Scientist: The target is a GIY-YIG domain-containing protein from Desulfovibrionaceae.

Target sequence: MSITIAGYPAEGPYTSTDDLEDRSGVYTILTRKDATEKWTVLDVGESKGLKSRVETHDRAGCWSRHSRGILGCAPHYTPNKQQAGRKEIEQAIRAKYNPACGER

Starting minibinder: NNMTAAEQFEKHFGKSSPEVKKAFEEYAKTGSKKAARKLVRLALKYNPKKPFDLANLLASFSLSKKARENGTEALEEYLAELKRKRKLQ

The predicted pose of the binder on its target:
Amino acid sequence: MSITIAGYPAEGPYTSTDDLEDRSGVYTILTRKDATEKWTVLDVGESKGLKSRVETHDRAGCWSRHSRGILGCAPHYTPNKQQAGRKEIEQAIRAKYNPACGER
Amino acid sequence: NNMTAAEQFEKHFGKSSPEVKKAFEEYAKTGSKKAARKLVRLALKYNPKKPFDLANLLASFSLSKKARENGTEALEEYLAELKRKRKLQ
């Protein structure tokens, strides 16, 4: 299952961290009411260990607060990017969607 | 995905411990702040890598508004507490 976010291909969105891999990438946190609704972006971040980052994330409460009923996580894995490259992608997504959670 | 909070609980938390199941049942029944705090602490004690899964459960519209609000607040409180403890180490 796949989705495109700001032109970047991503997997899922997944409703559990069980489906994430602990790889380098940019994760996008999404919400929708049901399968007939388009996803809304709530948060975005980057990590060299994407699964571990989401599993320990201190903003999960913000995600719950802004959820429309379902949360998803869509990973864009970046095996050949360092932090600067991942931050460029993160910033592009944040600029396009202006998510409710996280800093601007 | 159309899973109710009860279905999500069973899938991701239900085999953890009888204490977690009892805490979820009380939380789902009452929606009280005390029950929400107990559920969050126990669920993450036995499933420390599942705050995303718990956030998804607590956001479910199969729960009452009171339960969702108190559950979300309890999760925010607990994660803030964990963050403070990490800074003290």
């Amino acid at each position: 299952m796949s989705i495109t976010i700001a032109g970047y291909p991503a997997e899922g969105p997944y409703t559990s961290t069980d489906d994430l891999e602990d790889r380098s990438g940019v994760y996008t946190i999404l919400t929708r009411k049901d399968a007939t609704e388009k996803w809304t972006v709530l948060d975005v971040g980057e990590s060299k260990g994407l699964k571990s980052r989401v599993e320990t994330h201190d903003r999960a409460g913000c995600w719950s607060r802004h959820s429309r009923g379902i949360l998803g996580c869509a990973p864009h894995y970046t095996p050949n990017k360092q932090q600067a490259g991942r931050k460029e992608i993160e910033q592009a997504i944040r600029a396009k969607y202006n998510p409710a959670c996280g800093e601007r | 995905n159309n899973m109710t909070a009860a279905e999500q609980f069973e899938k991701h938390f239900g085999k953890s411990s009888p204490e977690v199941k009892k805490a979820f049942e009380e939380y789902a029944k009452t929606g009280s702040k005390k029950a929400a705090r107990k559920l969050v602490r126990l669920a993450l004690k036995y499933n420390p890598k599942k705050p995303f899964d718990l956030a998804n459960l607590l956001a479910s519209f199969s729960l009452s508004k009171k339960a969702r609000e108190n559950g979300t607040e309890a999760l925010e409180e607990y994660l803030a507490e964990l963050k403070r403890k990490r800074k003290l180490q």

Colleague: All the structures and outcomes here are model predictions, and none has been checked by experiment.

Scientist: What happens with phenylalanine in place of the binder's Asn56, in helix 4?

Colleague: That is predicted to impair binding severely. Asn56 hydrogen-bonds to the target backbone at Thr15 and Leu71. Phenylalanine lies against those residues and Ile70 but cannot make the bonds, so it probably covers backbone groups that need a polar partner. The starting design remains the parent sequence.

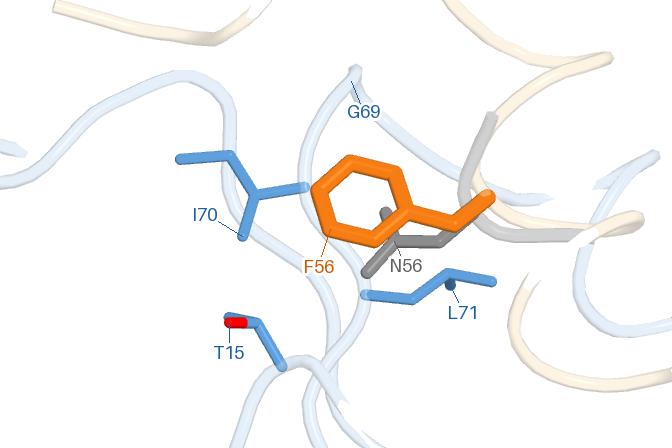
Phenylalanine (orange) in place of the binder's Asn56 (gray), with target residues Thr15, Gly69, Ile70 and Leu71 in blue. Dashes in these pictures mark polar contacts in a single prediction; the discussion ignores those that don't recur across predictions.

Scientist: And tryptophan in place of Glu76, in the binder's helix 5?

Colleague: This mutant is predicted to impair binding. Glu76 forms a salt bridge with the target's Arg65. Tryptophan still touches that arginine and Gly61, and reaches Cys62, but has no charge to offer. The binder's Glu73 takes over the bridge, while its Thr72 loses a hydrogen bond to target Ser64. The extra surface apparently fails to repay the disturbed polar contacts.

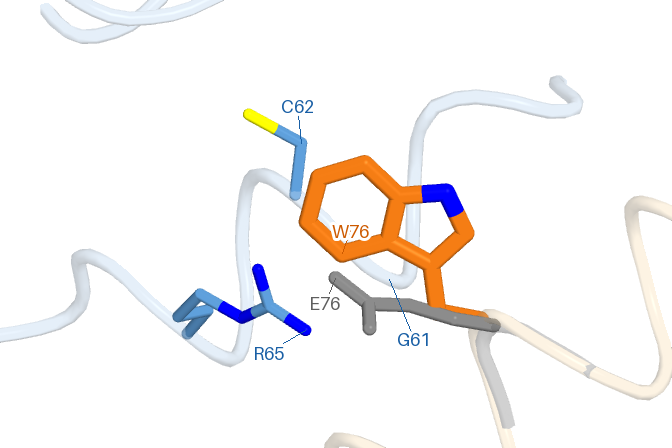
Tryptophan in place of the binder's Glu76, with target Gly61, Cys62 and Arg65.

Scientist: What about valine in place of Ser60, in a binder loop?

Colleague: It is predicted to impair binding greatly. Either side chain only grazes the target's Gly69, so direct contact explains little. Elsewhere, binder Ala55 loses its backbone hydrogen bond to target Ser64, and binder Phe61 leaves target Arg68, although the binder's own Arg68 finds new bonds to the target backbone. Branched valine may reshape the loop.

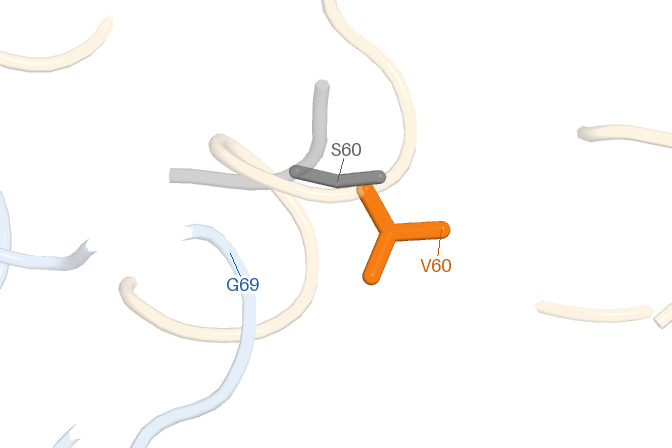
Valine in place of the binder's Ser60, with target Gly69.

Scientist: How does leucine fare in place of Phe52, in the binder's helix 4?

Colleague: The replacement is predicted to impair binding. Phe52 nestles among the target's Thr15, Ser16, Thr17, Ile29, Val54, Trp63 and the strand from Leu71 to Cys73. Leucine retains only Ser16, Thr17 and Trp63, which suggests it is too small for this largely hydrophobic pocket. The neighbouring binder residue, Asp53, also loses its bond to the Thr17 backbone.

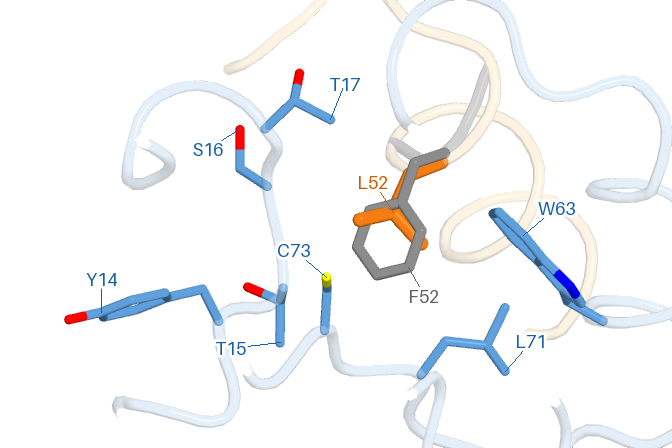
Leucine in place of the binder's Phe52, with target residues including Thr15, Thr17, Trp63, Leu71 and Cys73.

Scientist: Suppose the binder has glutamate in place of Lys49, in the loop before helix 4.

Colleague: That is predicted to impair binding sharply. Both residues rest against the target's Glu55, and lysine makes no salt bridge there. Still, the replacement sets one negative charge beside another, so repulsion is a plausible cause.

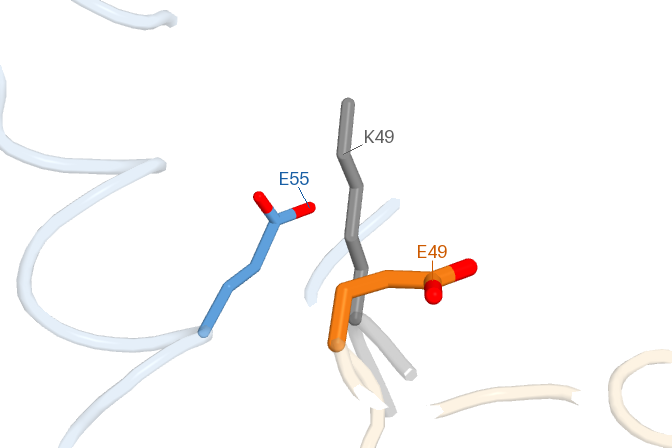
Glutamate in place of the binder's Lys49, with target Glu55.

Scientist: And methionine in place of Lys50, in the same loop?

Colleague: It is predicted to impair binding severely. Lys50 merely brushes the target's Asp18, and methionine has no lasting contact. Binder Phe52 also slips away from target Ile29, and binder Asp53 no longer lies against target Ser16. These small shifts hardly account for so large an effect.

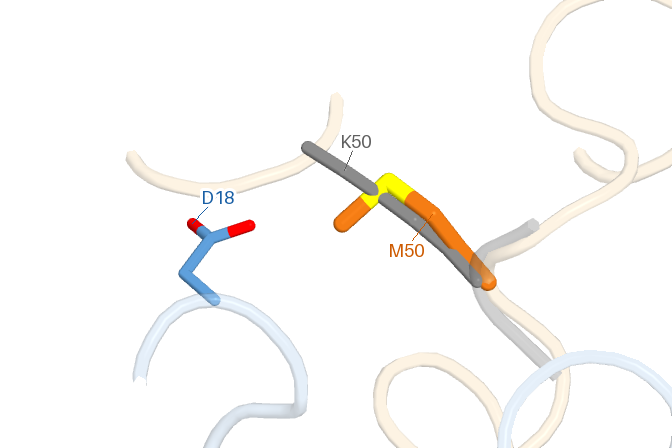
Methionine in place of the binder's Lys50, with target Asp18.

Scientist: What does glutamate do in place of Asp53, in the binder's helix 4?

Colleague: This replacement is predicted to improve binding. Aspartate hydrogen-bonds to the target's Ser16 and the backbone of Thr17, but sits close to the like-charged Asp18. Glutamate keeps the backbone bond, trades the Ser16 bond for one to the Thr17 side chain, and avoids the close approach to Asp18. Its extra methylene seems to position the carboxylate better.

Binder His12 also comes to touch target Ser16, while binder Phe52 gives up target Ser16 and Ile29, and binder Asn56 loses its bond to target Thr15. This mutant becomes the parent sequence.

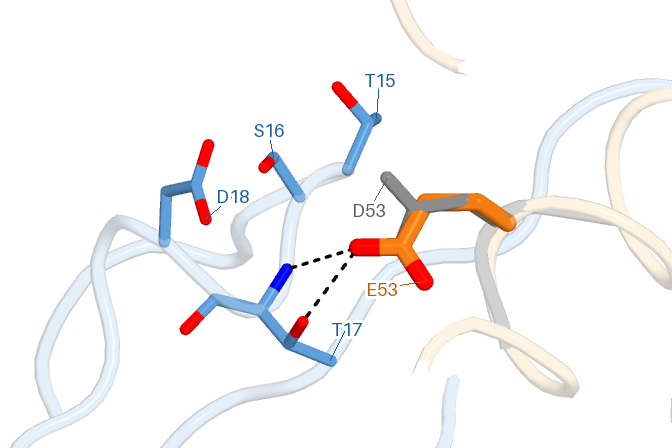
Glutamate in place of the binder's Asp53, with target Thr15, Ser16, Thr17 and Asp18.

Scientist: On that parent, what about tyrosine in place of Leu75, in helix 5?

Colleague: Tyrosine is predicted to impair binding. It covers the target's Ala60 and Gly61, just as leucine does, so the contacts give no clear reason. Perhaps those small residues allow a close approach between helices that suits leucine better than a long, rigid ring.

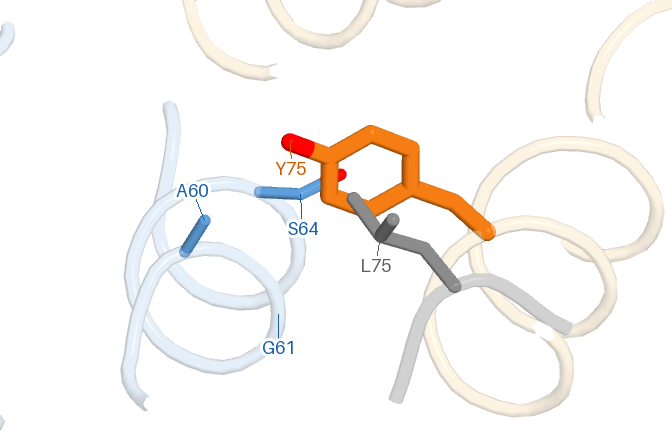
Tyrosine in place of the binder's Leu75, with target Ala60, Gly61 and Ser64.

Scientist: What if serine stands in place of the binder's Glu53?

Colleague: That is predicted to impair binding greatly. Glutamate's packing against the target's Ser16 and Thr17 disappears, along with its hydrogen bonds to Thr17. Serine can form such bonds, but here it is presumably too short to reach.

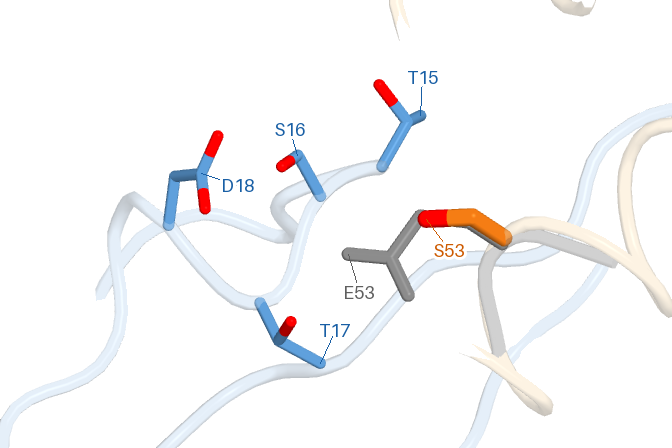
Serine in place of the binder's Glu53, with target Thr15, Ser16, Thr17 and Asp18.

Scientist: And histidine in place of Glu53?

Colleague: Histidine, too, is predicted to impair binding severely. It does reach the target's Ser16 and Thr17 and keeps the backbone bond, but misses the Thr17 side-chain bond. Aspartate also lacks that bond, so it may not be the whole story. The site seems to prefer a carboxylate, a strong acceptor, to an imidazole ring.

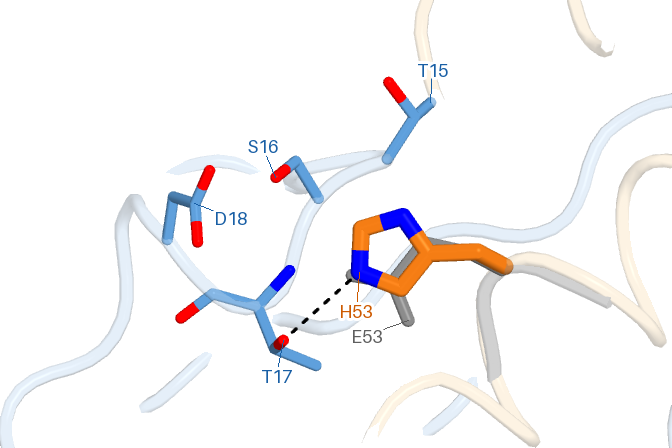
Histidine in place of the binder's Glu53, with target Thr15, Ser16, Thr17 and Asp18.

Scientist: How about tryptophan in place of the binder's Phe52?

Colleague: This mutant is predicted to impair binding sharply. Tryptophan keeps phenylalanine's pocket contacts, adds the target's Ile29 and hydrogen-bonds to the Thr15 backbone. However, binder His12 and Glu53 both lose their packing against target Ser16, and binder Lys49 leaves target Glu55. The larger ring may displace its surroundings. With leucine apparently too small, the pocket looks matched to phenylalanine.

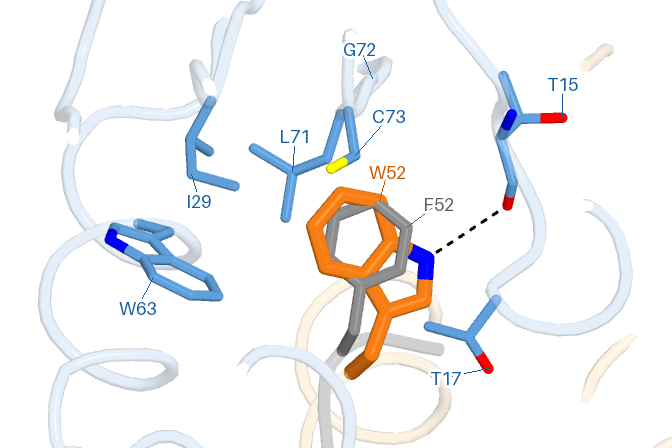
Tryptophan in place of the binder's Phe52, with target residues including Thr15, Ile29, Trp63 and Leu71.

Scientist: What comes of serine in place of His12, in the binder's helix 1?

Colleague: It is predicted to leave binding essentially unchanged. Histidine touches the target's Ser16 and serine has no stable contact, so that interaction appears dispensable. With no advantage to the replacement, the parent sequence keeps His12.

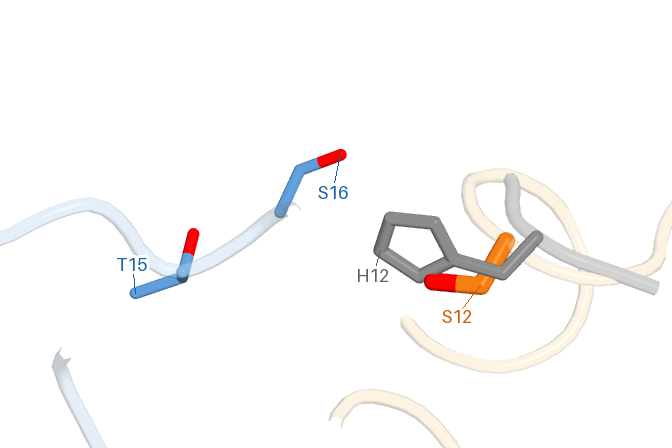
Serine in place of the binder's His12, with target Thr15 and Ser16.

Scientist: And arginine in place of Leu82, in the binder's helix 5?

Colleague: Arginine is predicted to improve binding. Leucine makes no sustained contact with the target, whereas arginine forms a salt bridge with Asp58 and a hydrogen bond to the Thr56 backbone. The binder's Arg86 also pairs with target Asp58, while its Lys83 gives up that bridge. A long side chain with a charged, hydrogen-donating tip probably suits this acidic loop. The new parent sequence carries both Glu53 and Arg82.

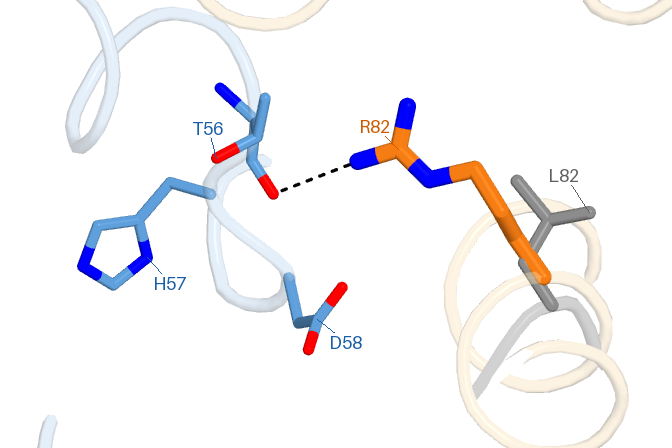
Arginine in place of the binder's Leu82, with target Thr56, His57 and Asp58.

Scientist: From there, what does alanine do in place of Glu53?

Colleague: It is predicted to impair binding greatly. Like serine, alanine loses hold of the target's Ser16 and Thr17, as expected if the site needs a carboxylate within reach. Binder Thr72 also loses its bond to target Ser64, and a new contact between binder Pro51 and target Thr56 does not appear to compensate.

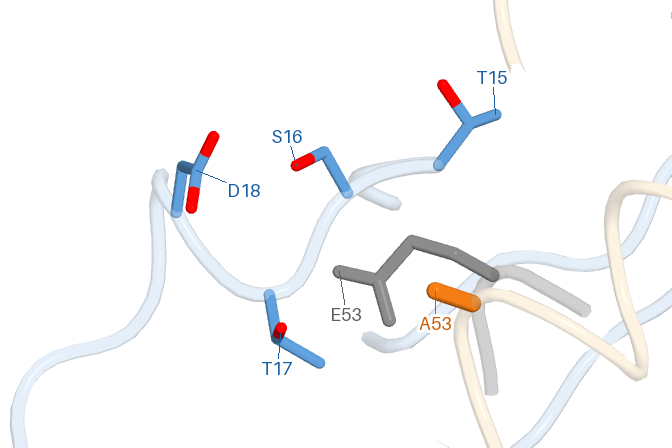
Alanine in place of the binder's Glu53, with target Thr15, Ser16, Thr17 and Asp18.

Scientist: What about asparagine in place of the binder's Lys50?

Colleague: That is predicted to impair binding severely. In this parent, lysine only skims the target's Glu55, as does asparagine, and binder Glu53 even gains a bond to target Ser16. The contacts leave the result unexplained. Both asparagine and methionine remove a positive charge near acidic target residues, so longer-range attraction may matter.

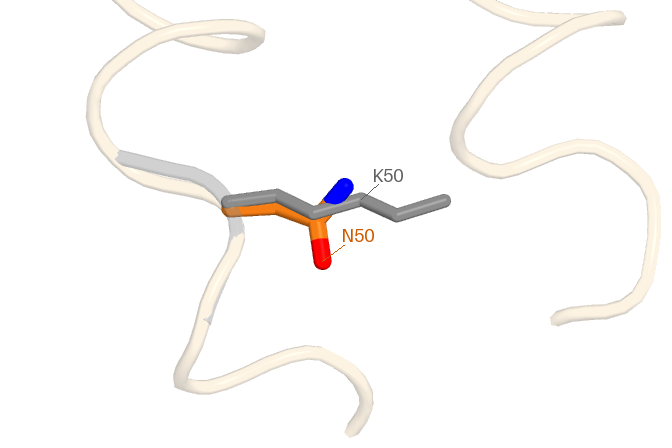
Asparagine in place of the binder's Lys50, with no target residue near enough to be drawn.

Scientist: And tyrosine in place of Ala55, in the binder's helix 4?

Colleague: The mutant is predicted to impair binding sharply. Alanine fits against the target's Ala60 and Ser64, with its backbone hydrogen-bonded to Ser64. Tyrosine keeps Ala60 and reaches Trp63, but loses Ser64. Binder Glu53 gains a bond to target Ser16, yet stops packing against Thr17 and comes close to the like-charged Asp18. The ring probably lacks room and shifts the helix.

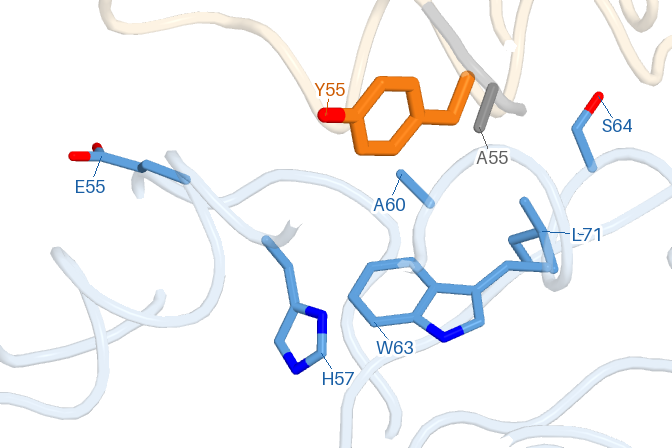
Tyrosine in place of the binder's Ala55, with target residues including Ala60, Trp63 and Ser64.

Scientist: Which design comes out best overall?

Colleague: The one with glutamate in place of Asp53 and arginine in place of Leu82. It is predicted to improve binding over the start, and its interface is modelled with confidence.

Final sequence: NNMTAAEQFEKHFGKSSPEVKKAFEEYAKTGSKKAARKLVRLALKYNPKKPFELANLLASFSLSKKARENGTEALEEYLAERKRKRKLQ

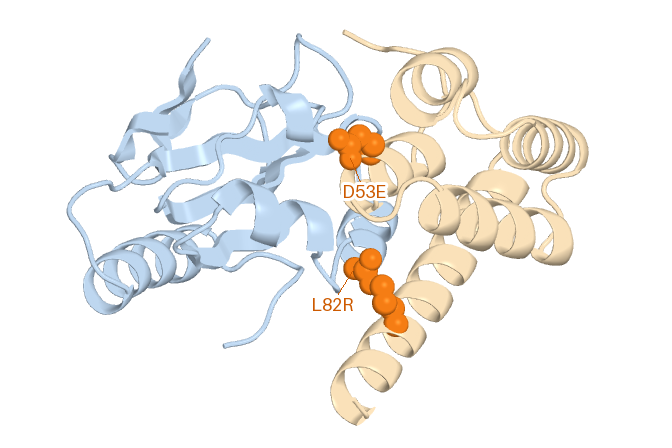
The final complex, with the target in pale blue, the binder in pale orange and the changed side chains, Glu53 and Arg82, as orange spheres.

Scientist: So what does this target want from a binder?

Colleague: On binder helix 4, the predictions favor phenylalanine at 52 to fill the pocket by the target's Trp63 and Leu71, and glutamate at 53 to bond with target Thr17. They also favor a small residue at 55 beside target Ser64, and asparagine at 56 to meet the target backbone.

On helix 5, they favor leucine at 75 over the target's Ala60 and Gly61, glutamate at 76 opposite target Arg65, and arginine at 82 opposite target Asp58. In the binder's loops, Lys49, Lys50 and Ser60 are best kept despite their modest contacts.

They argue against resizing Phe52, losing the carboxylate at 53, putting a negative charge beside the target's Glu55, or placing bulky rings at binder positions 55, 56, 75 and 76. Here, well-placed hydrogen bonds and complementary charges fare better in the predictions than added bulk.